Editing an antibody Fv against a BrnT family toxin

The target was a BrnT family toxin from Alphaproteobacteria. Its binding site combined a hydrophobic patch on the β-strands with a neighbouring helix rich in arginine.

Target sequence: MIFEWDANKAQINLEKHGVSFELATLIFEDIDRITVKDTRHDYGEERNIILGQVVGRVLVVVTTERDTTQTIRIISARKANKREGRRYDDR

Starting antibody Fv: VH: QVQLVQSGAEVKKPGASVKVSCKASGYISTHVAFQWVRQAPGQGLEWMGEIYFDSPRAEYTENFKDRVTMTRDTSTSTVYMELSSLRSEDTAVYYCARSDLWSPYGTNMEVWGQGTLVTVSS VL: DIQMTQSPSSLSASVGDRVTITCGASENIDNNLNWYQQKPGKAPKLLIYGASRLKDGVPSRFSGSGSGTDFTLTISSLQPEDFATYYCQNNYNVPLTFGQGTKVEIK

Co-folded model of the target and the binder:
């Protein structure tokens, strides 16, 4: 599994949300992660919203696979709010 | 596009119950929650609770939890809010709203019903 | 429960004015804050989510900023259709409480 991202977007995300994209990649080690297709926009590419645990914390990570089938592009990452954390716990 | 259509206005006496329906028309993802918000005349918005469409999970504001029940009928795409032991201060417009779950920036109430006026008078 | 406090409770402004409304949360909610507009007799309408993200179809004169406990809604150049009541809402944890509202009136 290969990860990529825009370096400027990663820096903005870290400043805005306090989550590095390097840390966000660890969400794929959570076998119990929840993945939902993001239907809010027509992106011309498939985007996924992933809710999963990273080092004892639940994160929300947005990804895409438009360019290759083995490369995952990180679009954004943030901490789950408490309401979302409970939804993960009730899975 | 999704629309939420609520049941009609109701007039009730103190001590009675009211059950307001909210029917979703159009395409509806299973990954949604429905919220109920009320607004007394001339007042602000008061969040009452929510029910998930993909499970019977409901959450209520503390001061309503002993009097409110929210249910869903997935076969008709309808959610219900029942408020019991009505008082005159329960006179309000009751709104249902829908939120998409699993948003990058958290759940938001994007689609609202037209509102249902409930009048409680003796 | 998380308390949301808006300021001011009302304001008078002229078309073309820059309008600023503030919202304070009783505890840290990160960027989990929404803003709504409501006109008389109508259901509320979502303007901004995630503190700063503009909902599709909302004019770009609306903007949101802040994180943690202090948030701001700004209308850069007030238009006739913007005279309404504005609400902030905690989106961090249930109950998803609203601020008391800010009524923007014509001067």

The structures and binding changes described here were predicted by computation, and none was measured. Antibody residues are marked HC (heavy chain) or LC (light chain), and unmarked residues belong to the target. Numbering is sequential along each chain.

In the starting model, CDR-H3 lay across the strands at Val36, Ile49, Leu51 and Val62. CDR-H2 made salt bridges to Arg83, Arg87 and Asp90 on the helix, while CDR-L3 held the stretch from Asn81 to Arg83. Each mutant was made from and compared with the working design, meaning the best one so far.

The first mutant was HC Pro104Glu + LC Asn93Asp. The proline rested against Arg40, Ile49 and Val62, with a backbone hydrogen bond to Arg78, and the asparagine touched Lys82 and hydrogen-bonded to Arg86. Predicted binding was about the same, so the starting design stayed. The glutamate kept Val62 and the backbone bond and added a hydrogen bond to Ser76, while the aspartate formed a salt bridge with Arg86. These polar contacts may have offset the lost packing.

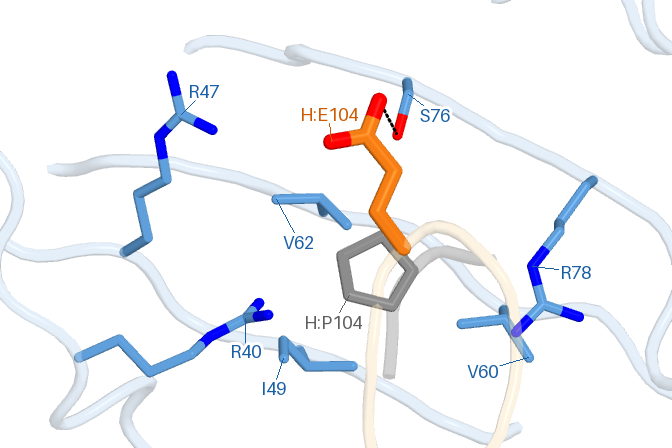
HC Pro104Glu, with the old side chain in gray, the new one in orange, and target residues including Arg40, Ile49, Val62, Ser76 and Arg78 in blue. The close-ups each come from a single predicted structure, whose polar contacts are dashed; the text goes by what most predictions agree on, which may be fewer bonds.

HC Trp102Glu replaced the CDR-H3 side chain that covered Val36, Ile49, Leu51 and Arg87. The result was a large predicted loss. The mutant could not be placed reliably on the target, probably because a carboxylate is costly to bury against aliphatic side chains.

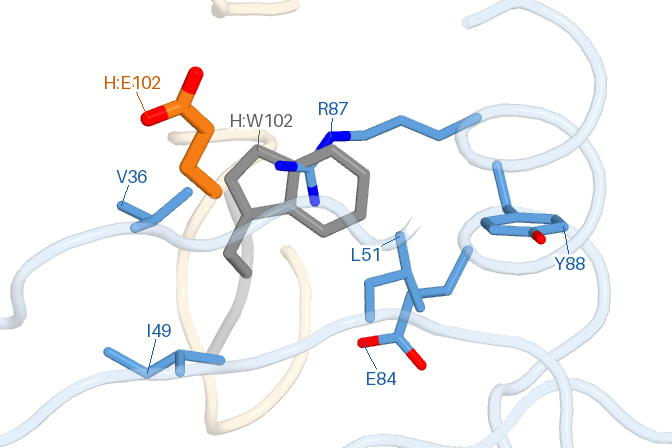
HC Trp102Glu beside target Val36, Ile49, Leu51 and Arg87.

HC Tyr105Leu changed a CDR-H3 residue that only grazed Arg78. It underperformed in silico. The leucine brushed Arg40, and contacts shifted elsewhere: HC Ser103 gained a hydrogen bond to Arg40, for example, while LC Asp30 lost its salt bridge to Lys79. These mixed changes offered no clear explanation.

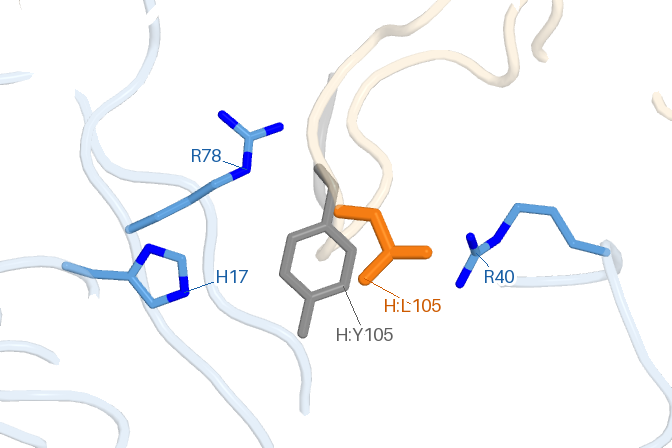
HC Tyr105Leu with target His17, Arg40 and Arg78.

In CDR-H2, HC Arg57Phe replaced the salt-bridge partner of Asp90. The edit was predicted to weaken binding. The ring hardly reached Asp90, and HC Pro104 lost contact with Ile49. The missing charge pair was the likely cost.

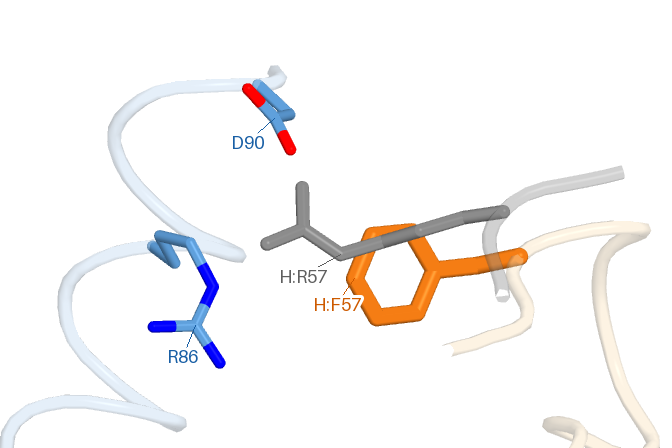
HC Arg57Phe near target Arg86 and Asp90.

LC Asp30Glu + LC Tyr92Arg altered CDR-L1 and CDR-L3 together. The aspartate paired with Lys79, and the tyrosine lay against Asn81 and Lys82, its backbone bonded to those of Lys82 and Arg83. This mutant came out far behind in the prediction, and no dependable binding mode emerged. An arginine might have been repelled by this basic stretch, but neither edit was tested alone.

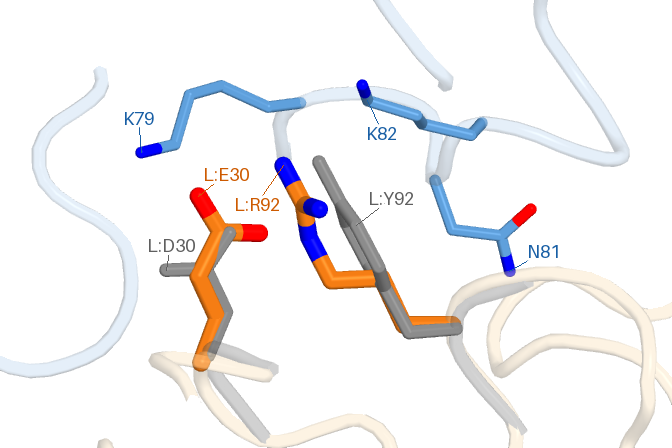
LC Asp30Glu + LC Tyr92Arg laid onto the earlier design's pose, with target Lys79, Asn81 and Lys82.

HC Gly106Lys + HC Thr107Val changed a CDR-H3 glycine that skimmed Arg78 and Glu84, and a threonine that packed against and hydrogen-bonded to Arg83. The pair gave a predicted loss. The lysine lay along Arg78, the valine found no stable contact, and Arg40 left HC Pro104 for a salt bridge with HC Asp100. Either the positive charge beside Arg78 or the lost hold on Arg83 could have been responsible.

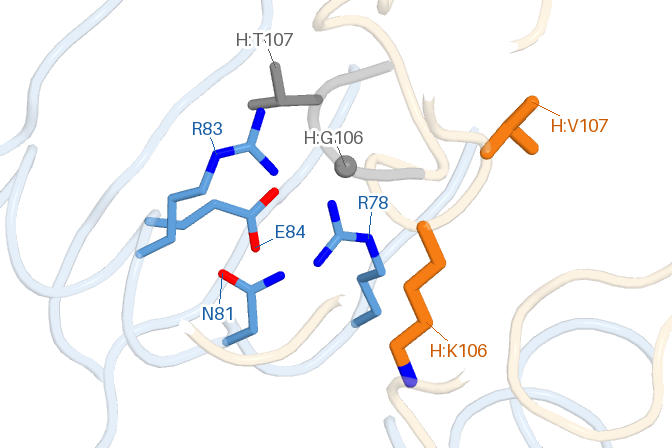
HC Gly106Lys + HC Thr107Val with target Arg78, Asn81, Arg83 and Glu84.

In HC Ser103Thr + LC Asn31Tyr, the original serine bonded to Arg78 through its backbone, and the CDR-L1 asparagine just reached His17. The mutant outperformed the starting design in silico and became the working design. The threonine kept the backbone bond, while the tyrosine packed against Lys16 and hydrogen-bonded to its backbone. Elsewhere, HC Ser99 bonded to Arg83, HC Trp102 reached Glu84, and Arg40 traded HC Pro104 for a salt bridge with HC Glu110. The tyrosine's longer reach plausibly helped, though the credit could not be divided.

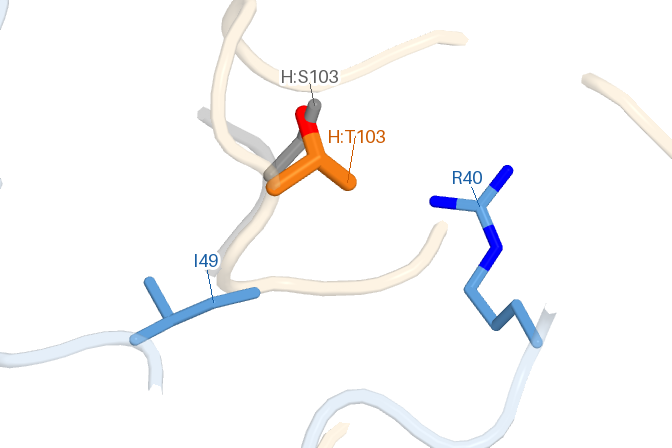
HC Ser103Thr near target Arg40 and Ile49.

HC Tyr105Phe + LC Asn93Met removed the hydroxyl from the ring near Arg78 and replaced the amide that met Lys82 and Arg86. Together they were predicted to weaken binding. The phenylalanine remained marginal, and the methionine kept Lys82 but lost the bond to Arg86, which paired with HC Glu59. A longer, nonpolar side chain may have suited this charged spot poorly.

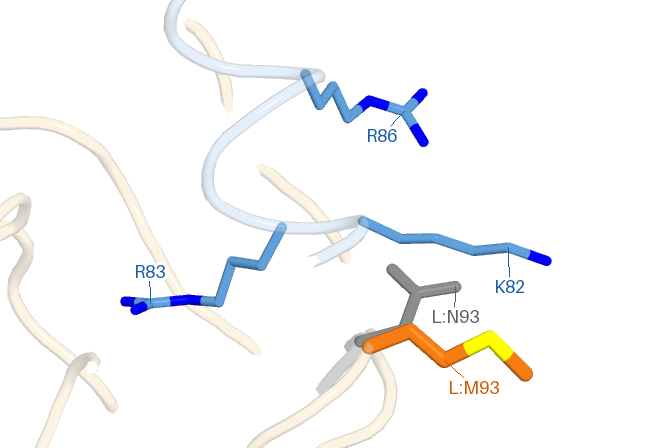
LC Asn93Met with target Lys82, Arg83 and Arg86.

Next came HC Leu101Met + HC Trp102Ile. The leucine lightly touched Arg83, Glu84 and Arg87, while the tryptophan spanned Val36, Ile49, Leu51, Glu84 and Arg87. This was a predicted gain, and both edits were carried forward. The isoleucine settled onto Ile34, Val36, Ile49 and Leu51, and the methionine packed against Arg87. HC His31 also reached Ile34, although HC Ser99 lost its bond to Arg83. The pair seemed to share out the tryptophan's job, with a branched side chain fitting the aliphatic patch and a flexible one following the arginine.

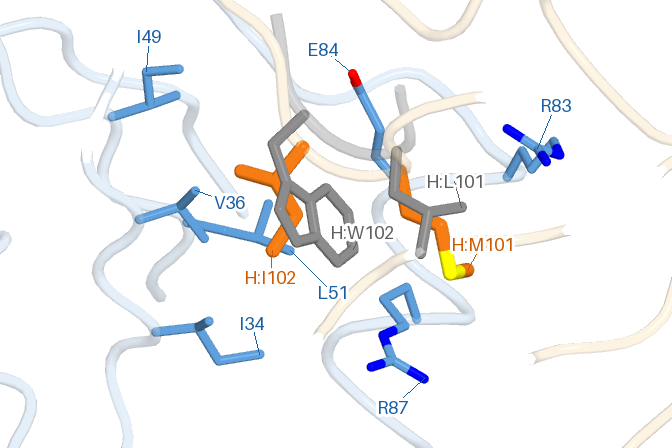
HC Leu101Met + HC Trp102Ile with target Ile34, Val36, Ile49, Leu51 and Arg87.

HC Pro104Arg + LC Asn93Ser replaced the proline on Ile49 and Val62 and the asparagine at Lys82 and Arg86. The prediction was essentially level, and neither edit was kept. The arginine retained Val62 and the backbone bond to Arg78 and bonded to Ser76, but sat near the like charge of Arg47. The serine touched only Lys82, leaving Arg86 to HC Glu59. The asparagine's hydrogen bond therefore looked dispensable, at least in this pairing.

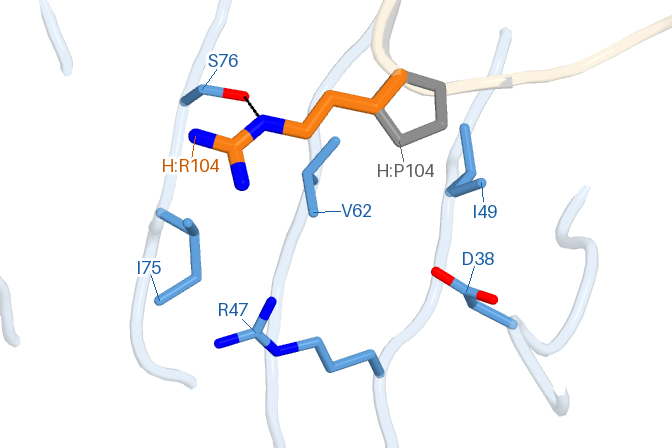
HC Pro104Arg among target Arg47, Ile49, Val62 and Ser76.

LC Val94Ile enlarged a CDR-L3 residue that by then only brushed Arg83 and Arg86. Predicted binding hardly moved, and the valine stayed. The isoleucine packed against Arg86 while HC Thr107 let go of Arg83, possibly an even trade.

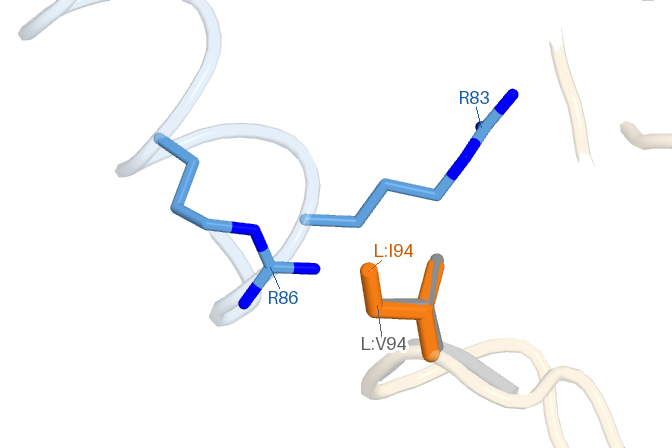
LC Val94Ile beside target Arg83 and Arg86.

LC Tyr31Leu exchanged the ring then resting on Lys16 and His17. It performed about equally in silico and was not adopted. The leucine still contacted Lys16, though HC Thr107 again lost Arg83. An aromatic ring was apparently not essential here.

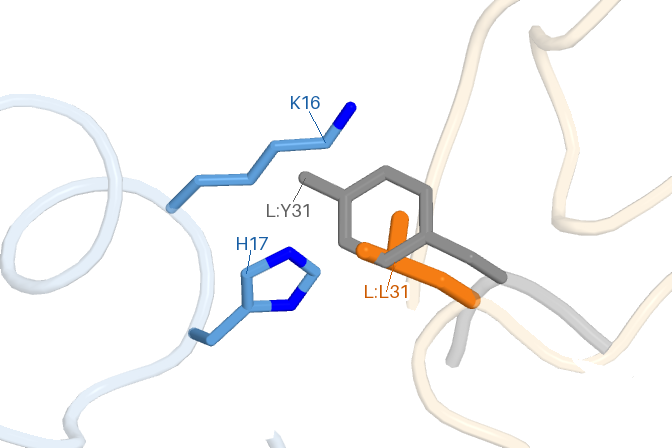
LC Tyr31Leu with target Lys16 and His17.

HC Tyr105Asp put an acid in place of the ring that grazed Arg78. There was no appreciable predicted change, so the tyrosine remained. The aspartate stayed just as peripheral and formed no salt bridge. The contacts did not explain why it was tolerated when leucine, in an earlier background, was not.

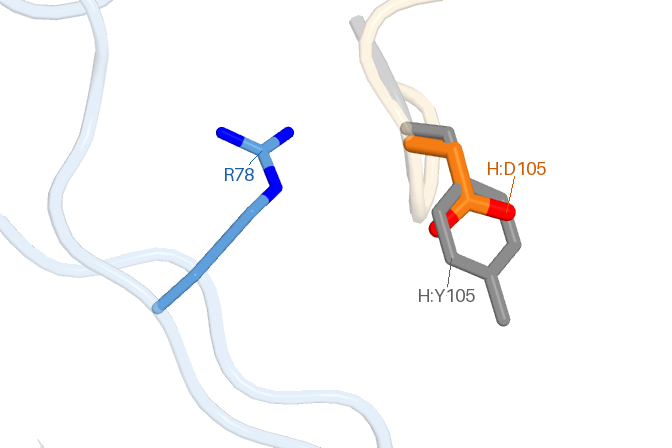
HC Tyr105Asp near target Arg78.

HC Tyr52Thr shortened a CDR-H2 side chain that lay against Arg87. The mutant came out about even in the prediction and was set aside. The threonine scarcely reached Arg87, suggesting that the ring's packing had contributed little.

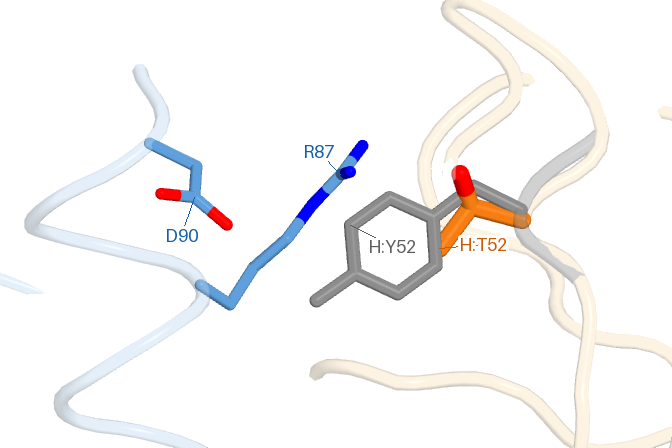
HC Tyr52Thr with target Arg87 and Asp90.

HC Asp54Trp + LC Leu96Trp replaced an aspartate salt-bridged to Arg87 and a leucine in contact with Arg83. The combination underperformed in silico. HC Trp54 made no lasting contact, whereas LC Trp96 still met Arg83. The lost salt bridge was the simplest explanation, although extra bulk in CDR-L3 could also have mattered.

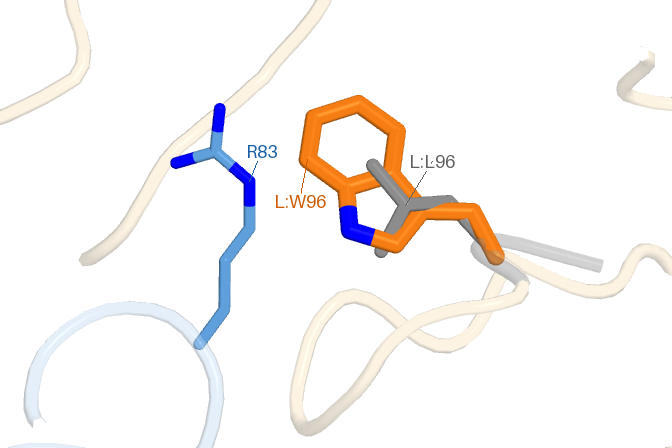
LC Leu96Trp beside target Arg83.

LC Asn93Tyr changed only the residue that touched Lys82 and bonded to Arg86. It came out behind in the prediction. The tyrosine kept Lys82, Arg86 turned to HC Glu59, HC Arg57 lost packing against Asp90, and LC Asp56 ended up near the like-charged Asp42. Since serine had given up the same hydrogen bond without a net penalty, bulk seemed the likelier problem, as with methionine.

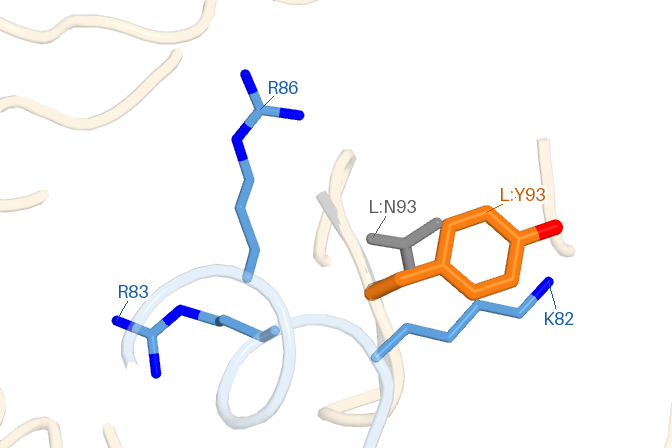
LC Asn93Tyr with target Lys82, Arg83 and Arg86.

LC Asn91Ser trimmed a CDR-L3 residue whose backbone hydrogen-bonded to Asn81. It was predicted to strengthen binding and joined the working design. The serine kept that bond and added no contact, while HC Thr107 lost its hydrogen bond to Arg83. The contacts did not account for the gain, though a smaller side chain may have let the loop settle more easily.

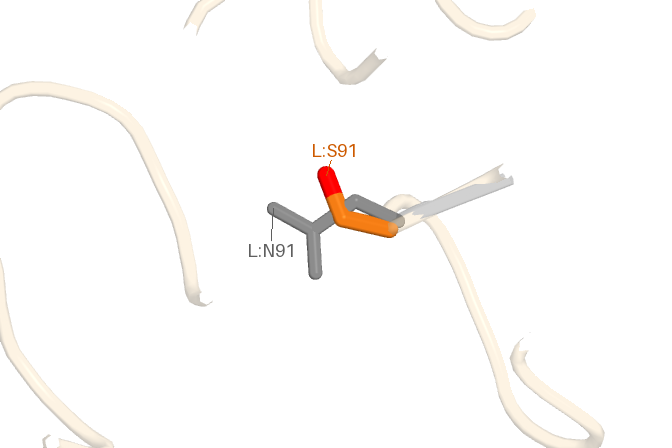
LC Asn91Ser, with no target residue close enough to be drawn.

The best design overall was thus HC Leu101Met + HC Trp102Ile + HC Ser103Thr + LC Asn31Tyr + LC Asn91Ser. It showed a large predicted gain over the start, and its interface was modelled with confidence.

Final design: VH: QVQLVQSGAEVKKPGASVKVSCKASGYISTHVAFQWVRQAPGQGLEWMGEIYFDSPRAEYTENFKDRVTMTRDTSTSTVYMELSSLRSEDTAVYYCARSDMITPYGTNMEVWGQGTLVTVSS VL: DIQMTQSPSSLSASVGDRVTITCGASENIDYNLNWYQQKPGKAPKLLIYGASRLKDGVPSRFSGSGSGTDFTLTISSLQPEDFATYYCQNSYNVPLTFGQGTKVEIK

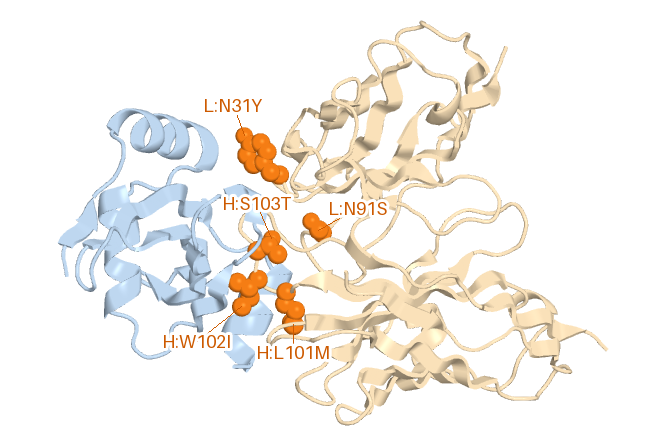
The whole final complex, with the target in pale blue, the antibody in pale orange, and the side chains that differ from the start as orange spheres.

Taken together, the predictions favored a hydrophobic CDR-H3 tip on Ile34, Val36, Ile49 and Leu51, best supplied by HC Ile102 alongside HC Met101 on Arg87. Around it they favored complementary charges along the helix, with HC Arg57 facing Asp90 and probably HC Asp54 facing Arg87. HC Glu50 paired with Arg83 but was never varied. Backbone hydrogen bonds anchored HC 103 and HC 104 to Arg78, and LC 91 and LC 92 to the stretch from Asn81 to Arg83. In the light chain, the models preferred serine at LC 91 and a small polar residue at LC 93, and accepted either tyrosine or leucine at LC 31 against Lys16. HC 52, HC 104 and LC 94 tolerated the substitutions tried.

The predictions argued against an acid on the hydrophobic patch, aromatic replacements for the CDR-H2 salt bridges, bulk at LC 93 and leucine at HC 105. Less certainly, because those edits came in pairs, they also disfavored new positive charge at LC 92 or HC 106, beside the target's own lysines and arginines.